User: I am looking at a 94-residue minibinder against a bacterial PIN domain-containing protein.

Target: MNFDPSRFSPMSVADSCAVWNMLSSQRLNRAAVGANLHFCITPAVLYECLFKPRKNISQEQTELMGQLRTERDAGRFPVQGCSLDDLLAVLSKIPKGLGAGELSCIATAYGIRSIAFMTDERLARREAEGKLGLSVETTPRLYGYLHYHKHLNDGDHNAVIAEHEKFERRPLTKFFQDTYEEAMRCRLMVATTNADASGQSEGIGEENAQGGAPS

Starting design: DKIKSLIKKLENIPDNPEERKKLIKEILDEMIKLLKSIDDDDEDKKDLRDQIKFLIKKIKKYLKKDDDENDKEWKEFKQDIYNLLQMVYIDMNR

Folding the sequences together gives this model.
């Protein structure tokens, strides 16, 4: 339950919603690249993002698809598949409620323990954590991490929100705000602790970061 | 069950061009049968129909190429078909 903005998995397998949320802001995406974080997708996610037939593609969705193609041409968002055995094991524990994009990502993270599952969907996160004990990352957690380590600065915050809201019908604005504020709080706590350790001792009450995962 | 069997056959296929073509034609035939069994008007199965059509199209494109092109493309094609069959399997059991 705790959100630690100092940590984010070096490699995540992202479902479609996470891919779109990450690409919804160029500032966010470039900061993640600068932080040397890596994201892969599954063949099902690739299909959902770029090959699934669509009747009414908005200008915004067309732009996101173009962005994903550009990122993939640059070698980012490589495709990672899973074995049939891993897929069947996941299906036996999560029999319904999730689609192929989510289940393929979960199976990939299940088979390769160093890869976290990245999703912004509450049900997918709950099933992966609760039934399989998997590490789950979210785009808001990424955002908090990037601020904590100064890959994004305070001047970027409003711009990232504006960029994200342009592209998403269900924006994560509240959750980006929450993780941003938690990242700032945690940095202040570290600075205060370092000042206390360098020769001054103050009150006892210790407060740790208390972040919720986005949902 | 038939899709799971096809996936397992693909995993274990020998490095033999005749066996490759035989299995790919079997997969094509099974996907055509499956597509015909799905009601064109069933909106709940639209994604499944679209996935099967995409798989059929990819197989037909591969089979139109000559043997030299097929041999060069086999590793990538095999992986693509393996992954697409998994996706169809998931959506059939959803």
């Amino acid at each position: 339950m705790n959100f630690d903005p100092s940590r984010f998995s070096p490699m995540s397998v992202a479902d479609s919603c996470a891919v779109w949320n990450m690409l919804s802001s160029q500032r966010l995406n470039r900061a993640a690249v600068g932080a040397n974080l890596h994201f892969c997708i599954t063949p099902a996610v690739l299909y959902e993002c770029l090959f699934k037939p669509r009747k009414n593609i908005s200008q915004e969705q067309t732009e996101l698809m173009g962005q994903l193609r550009t990122e993939r041409d640059a070698g980012r968002f490589p495709v990672q598949g899973c074995s049939l055995d891993d897929l069947l094991a996941v299906l036996s524990k999560i029999p319904k409620g999730l689609g192929a994009g989510e289940l393929s990502c979960i199976a990939t993270a299940y088979g390769i323990r160093s890869i976290a599952f990245m999703t912004d969907e509450r049900l997918a996160r709950r099933e992966a954590e609760g039934k399989l004990g998997l590490s789950v990352e979210t785009t808001p957690r990424l955002y908090g991490y990037l601020h904590y380590h100064k890959h994004l600065n305070d001047g970027d915050h409003n711009a990232v929100i504006a960029e994200h809201e342009k592209f998403e019908r269900r924006p994560l604005t509240k959750f980006f705000q929450d993780t941003y504020e938690e990242a700032m709080r945690c940095r202040l706590m570290v600075a205060t602790t370092n000042a206390d350790a360098s020769g001054q001792s103050e009150g006892i009450g210790e407060e740790n970061a208390q972040g919720g995962a986005p949902s | 069950d038939k899709i799971k069997s096809l996936i397992k056959k693909l995993e274990n296929i020998p490095d033999n061009p005749e066996e490759r073509k035989k299995l790919i034609k079997e997969i094509l035939d099974e996907m055509i049968k499956l597509l015909k069994s799905i009601d064109d008007d069933d909106e709940d199965k639209k994604d499944l129909r679209d996935q099967i059509k995409f798989l059929i199209k990819k197989i037909k494109k591969y089979l139109k190429k000559d043997d030299d092109e097929n041999d060069k493309e086999w590793k990538e094609f095999k992986q693509d078909i393996y992954n697409l069959l998994q996706m169809v399997y998931i959506d059939m059991n959803r």

How does this design sit on the target?

Advisor: All structures and binding effects here are computed predictions, with no experimental measurements behind them.

From binder helix 1, K4 rests on target L88, and I7 and K8 on target L84. From helix 3, D47 forms a salt bridge with target K52, D50 touches target P53, and Q51 and F54 meet target Y47, with F54 also reaching target F51.

From helix 4, Y82 and Q86 hydrogen-bond to the target backbone at L84 and C82, respectively. Binder N83, M87, Y89 and I90 cover a largely hydrophobic target surface: P43, A44, Y47, L87, L88, L91 and A100.

User: Do D50E and M87F disrupt the binder's association with the target?

Advisor: Yes, predicted association is severely disrupted. Binder E50 stays on target P53 and adds a backbone hydrogen bond with Y47. Binder F87 keeps target A44 but trades Y47 for A100. Elsewhere, binder K4 loses target L88, and binder Y89 loses target L91. Either change could be responsible, and neither is kept.

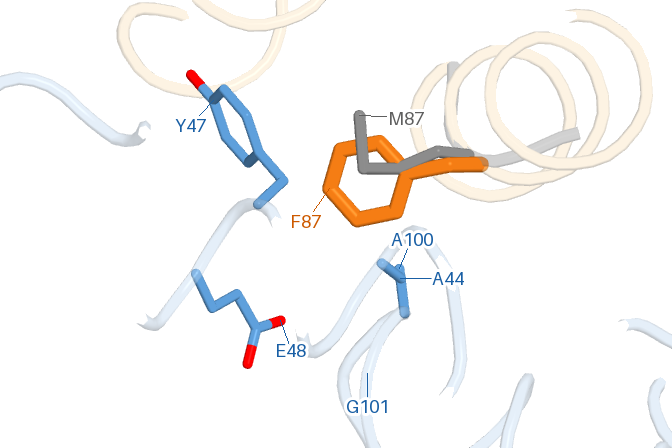
Binder M87F is shown near target A44, Y47 and A100, with the old side chain gray, the new one orange and target residues blue. Here and below, any dashes link polar atoms that lie close in one sampled model; the discussion ignores those that don't recur across predictions.

User: Suppose the binder gets D50I alone. Gain, loss or no real change in binding?

Advisor: A large predicted loss. Isoleucine still touches target P53, but binder F54 loses target F51. The branched, uncharged side chain may alter how helix 3 sits. The starting design stays.

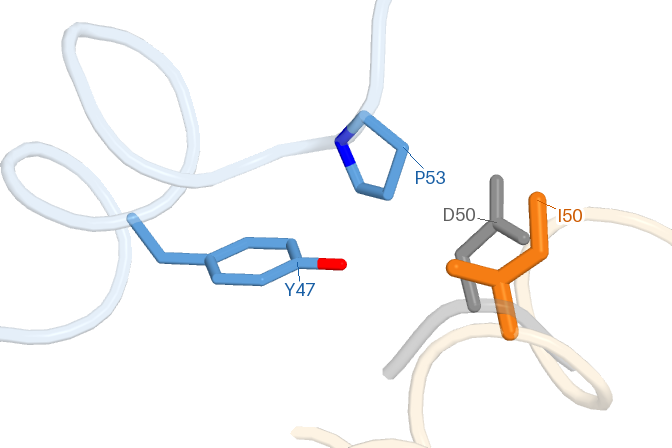
Binder D50I is shown with target Y47 and P53.

User: Following M87Q, I90L and R94M, how does the binder compare with the best design so far?

Advisor: It is predicted to bind worse, so these are dropped. Binder Q87 gains a hydrogen bond to the target's P43 backbone but leaves Y47. Binder L90 adds target L91 and L103, while M94, in the terminal loop, settles against target G99 and A100. Extra contacts do not guarantee a better fit.

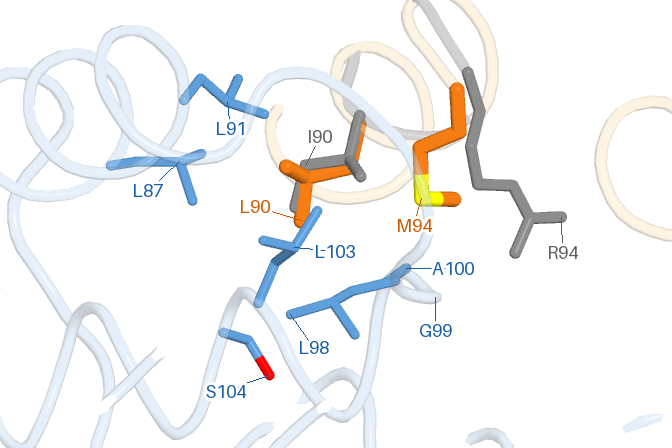
Binder I90L and R94M appear with target L87, L91, G99, A100 and L103.

User: Are K4A, Y89W and I90D bad news for binding?

Advisor: Yes, predicted binding suffers badly, and the binder cannot be placed reliably. All three original residues lie against target leucines. Burying aspartate beside target L87 and A100 is plausibly costly, though the smaller alanine or bulkier tryptophan may contribute. None is kept.

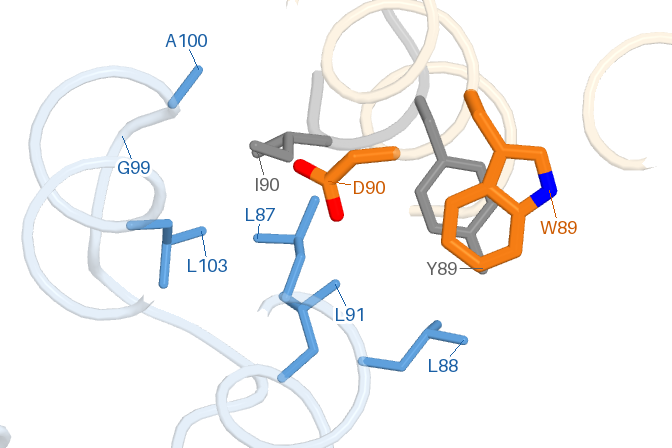
Binder I90D and Y89W are drawn with target L87, L88, L91 and A100.

User: Do D47Q, Q86Y and Y89K disrupt association?

Advisor: Yes, modelled association is heavily disrupted, with no dependable bound arrangement, so they are discarded. They remove the charge that pairs with target K52, the glutamine that bonds to target C82, and the ring covering target L88 and L91. This step cannot apportion the damage.

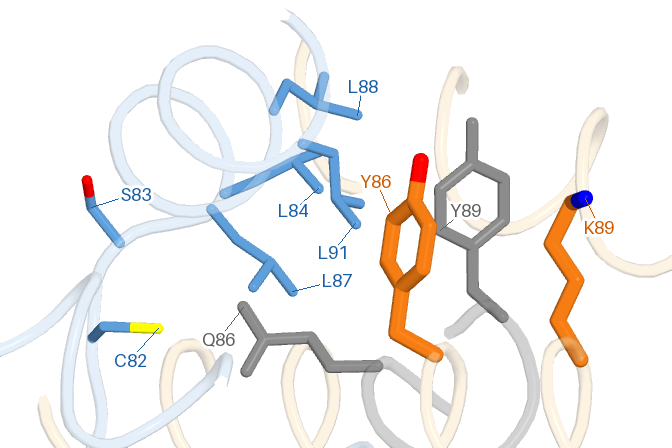
Binder Q86Y and Y89K appear with target C82, L87, L88 and L91.

User: Say the binder carries D91A. Gain, loss or no real change?

Advisor: No real change is predicted. Binder D91, on helix 4, only grazes target A100, and alanine makes no lasting contact, suggesting a peripheral position. The starting design remains the best design so far.

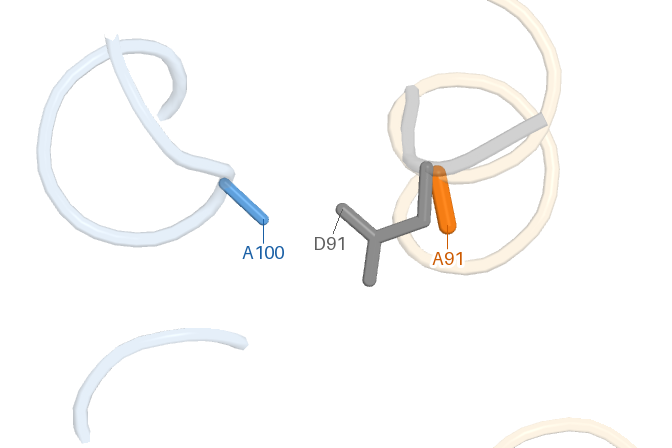
Binder D91A is shown beside target A100.

User: How does the binder compare after Y89F?

Advisor: It is expected to bind worse, so tyrosine stays. The ring still covers target L88 and L91, although binder K4 loses target L88. The missing hydroxyl has no identified hydrogen bond to the target, so the contacts do not fully explain this.

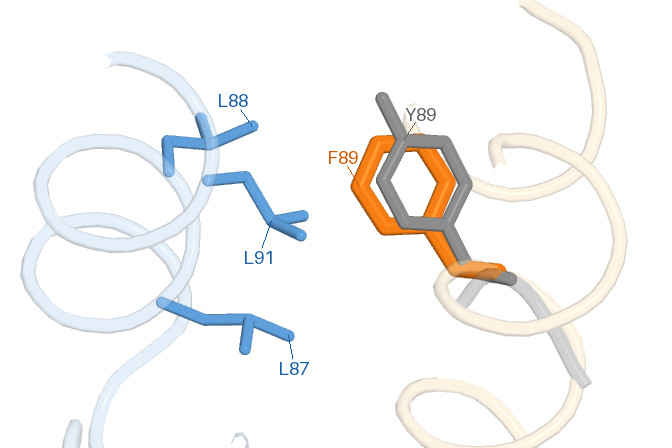
Binder Y89F is drawn with target L87, L88 and L91.

User: Are K8R and K53I bad news?

Advisor: No, good news: predicted binding rises. Binder R8 keeps the contact with target L84 and adds a salt bridge to target D85, a pairing that suits arginine's long reach and broad charged tip. Binder position 53, on helix 3, has no stable target contact either way. The bridge is a plausible cause, though this step does not isolate it. Both changes carry forward.

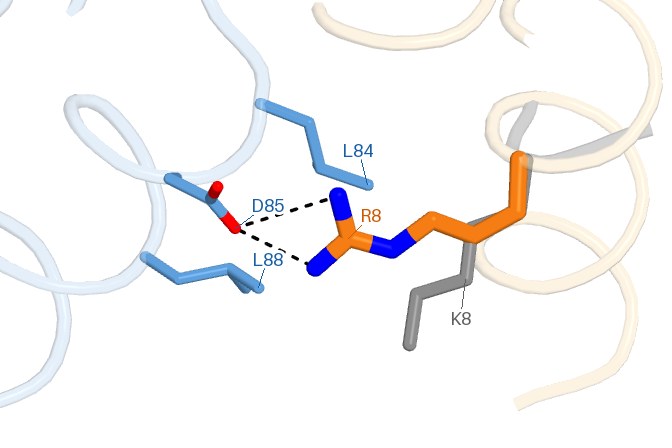
Binder K8R appears with target L84, D85 and L88.

User: Do I7L and M87H disrupt that design's association?

Advisor: No, predicted association is essentially unaffected. Binder L7 takes over isoleucine's contact with target L84, and binder H87 keeps target A44 and Y47 while adding A100. The pair seems tolerated but is not adopted.

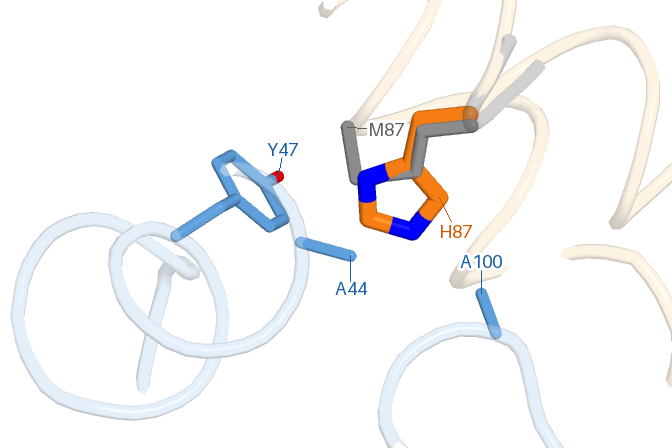
Binder M87H is shown with target A44, Y47 and A100.

User: Suppose Q51Y and I90N go in. Gain, loss or neither?

Advisor: A predicted loss, so neither stays. Binder Y51 remains on target Y47. Binder I90 by now also reaches target L103, which asparagine gives up while hydrogen-bonding to the A100 backbone. Binder M87 and R94 gain contacts, but Q86 loses target L87. A polar amide may be a poor match for this greasy patch.

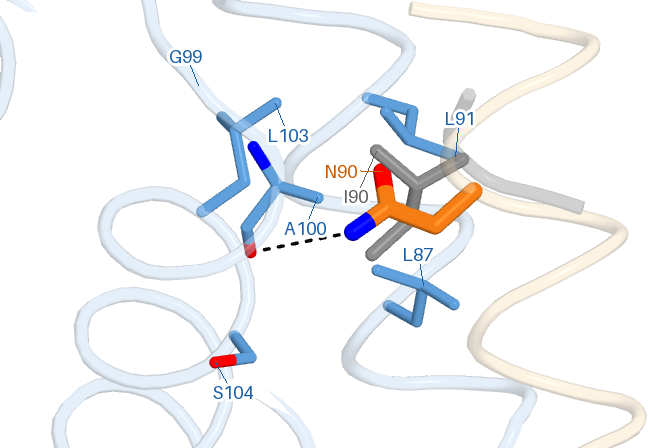
Binder I90N is drawn with target L87, A100 and L103.

User: Following D50E, Y82L and I90V, how does it compare with the best design so far?

Advisor: It is predicted to bind far worse. Binder E50 still touches target P53, but binder L82 cannot supply tyrosine's hydrogen bond to target L84, and the shorter V90 misses target L103. A new bond from binder E11 to the target's L84 backbone apparently fails to compensate. All three are dropped.

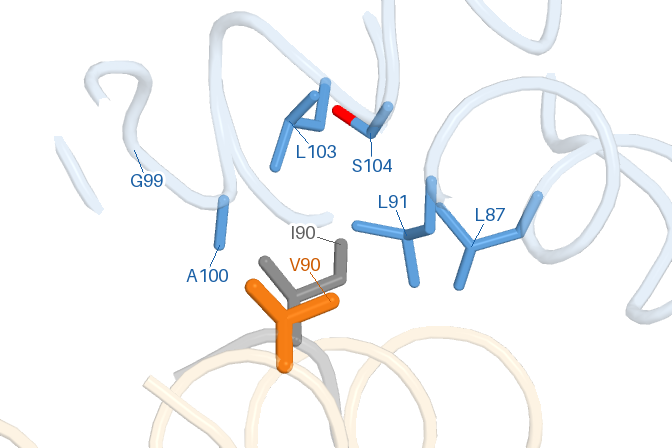
Binder I90V appears with target L87, A100 and L103.

User: Do R8E and M87E spell trouble for binding?

Advisor: Yes, computed binding falls sharply and no trustworthy placement emerges, so both are set aside. Glutamate at binder position 8 probably repels target D85, arginine's partner. At position 87, it puts a charge where methionine lies against target A44 and Y47.

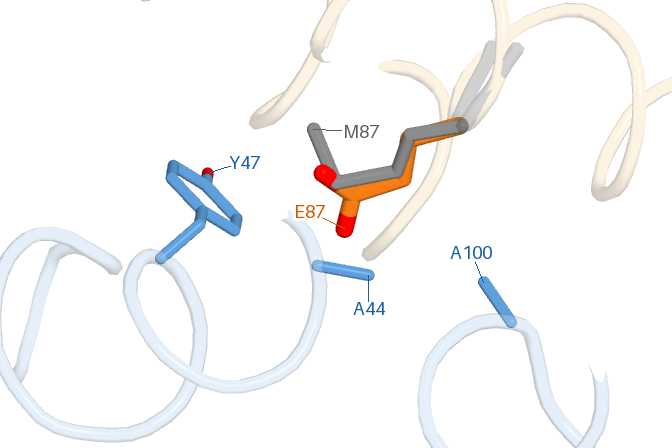
Binder M87E is shown with target A44, Y47 and A100.

User: Does Q51E disrupt association?

Advisor: No, it is predicted to promote association, and it carries forward. Glutamate lies against target Y47 just as glutamine does, so the contacts leave the gain unexplained.

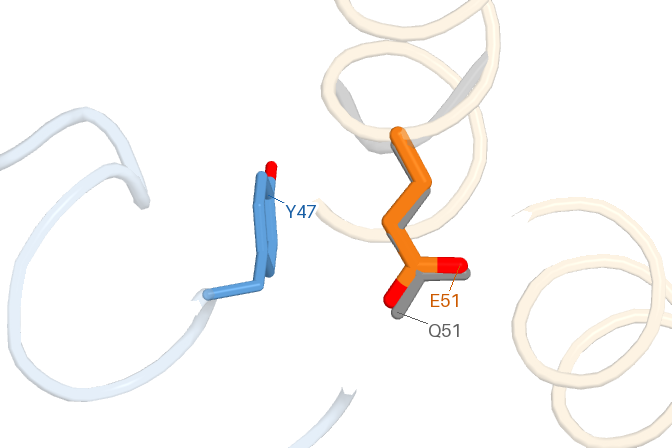
Binder Q51E is drawn beside target Y47.

User: Say K4L, Q79F and N83H are added. Gain, loss or no real change?

Advisor: A predicted gain. Binder position 4 shifts from target L88 to L84. On helix 4, F79 covers target P43 and V79, where glutamine has no lasting contact. Binder H83 keeps target P43 and adds G81 and a hydrogen bond to the C82 backbone, while binder Y82 picks up target S83. Wider hydrophobic coverage and the added bond may both help. All three join the best design so far.

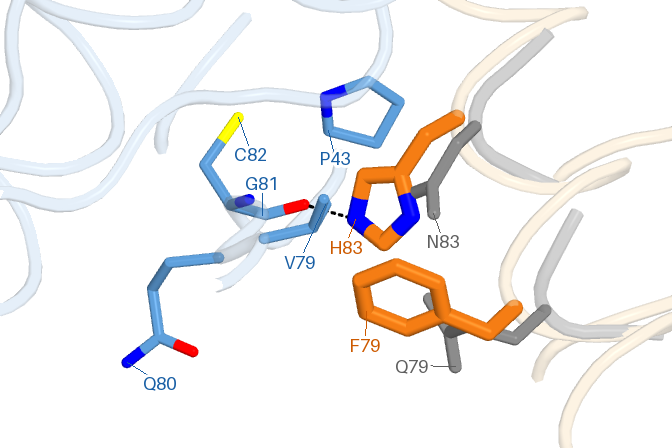
Binder N83H and Q79F appear with target P43, V79, G81 and C82.

User: Following L4F and M87L, how does the binder compare?

Advisor: It is expected to bind comparably, and neither is adopted. Binder F4 adds target L88 to L84, while binder L87 keeps target Y47 but loses A44. Binder I90 and R94 also let go of target L103 and L98, respectively. Gains and losses may cancel.

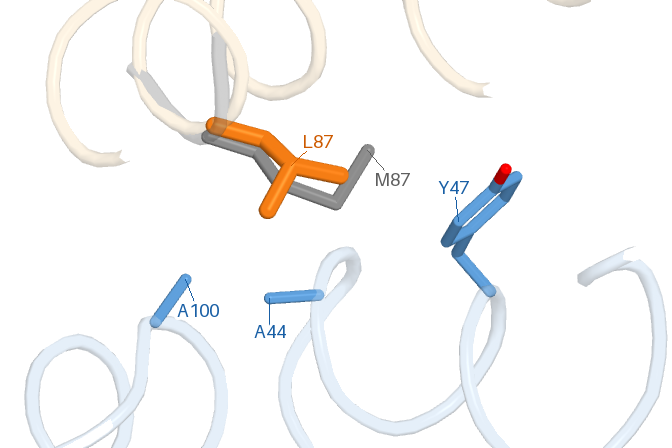
Binder M87L is shown with target A44, Y47 and A100.

User: Are E51V and R94S bad news?

Advisor: No, the prediction is neutral, and the design stays as it is. Binder V51 still meets target Y47, while serine loses arginine's hydrogen bond to the target's L98 backbone. Neither that bond nor the charge at binder position 51 appears essential here.

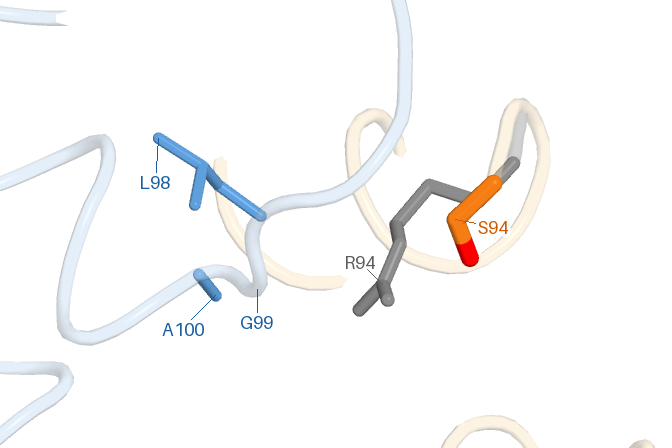
Binder R94S is drawn with target L98, G99 and A100.

User: Do E51K, F54D and M87I disrupt association?

Advisor: Yes, modelled association weakens, so they are dropped. Binder K51 stays on target Y47, but D54 replaces aromatic packing against target Y47 and F51 with a hydrogen bond to Y47. Binder I87 keeps only target A44. Uncovering the target's aromatic rings may matter, as may the charge reversal.

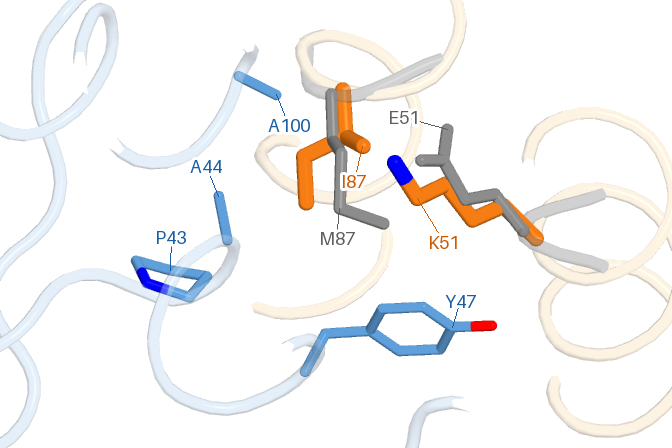
Binder M87I and E51K appear with target P43, A44, Y47 and A100.

User: Which design is best overall?

Advisor: The one carrying K4L, K8R, Q51E, K53I, Q79F and N83H. It is predicted to bind far better than the start, with a confidently modelled interface.

Final design: DKILSLIRKLENIPDNPEERKKLIKEILDEMIKLLKSIDDDDEDKKDLRDEIIFLIKKIKKYLKKDDDENDKEWKEFKFDIYHLLQMVYIDMNR

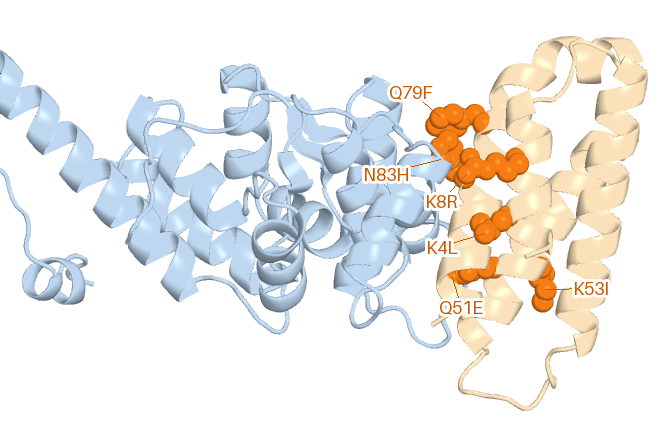
The final complex shows the target in pale blue and the binder in pale orange, with side chains that differ from the start as orange spheres.

User: What does this target want from a binder?

Advisor: The predictions favor a helix 4 that combines hydrophobic packing with hydrogen bonds to the target backbone. Binder F79 covers target P43 and V79, Y89 covers target L88 and L91, and I90 meets target L87, A100 and L103. Binder Y82, H83 and Q86 supply the bonds.

On helix 1, they favor hydrophobic residues at 4 and 7 against target L84, and arginine at 8 beside target D85. On helix 3, they favor D47 by target K52, D50 by target P53, and E51 and F54 against the target's aromatic patch. Binder position 87 accommodates methionine and, in paired changes, histidine or leucine, all touching target Y47.

The predictions argue most directly against D50I and Y89F, each unfavorable alone. From combined changes, and so less certainly, they also discourage glutamate at binder positions 8, 50 or 87, polar or smaller residues at 90, and removing the rings at 54, 82 or 89.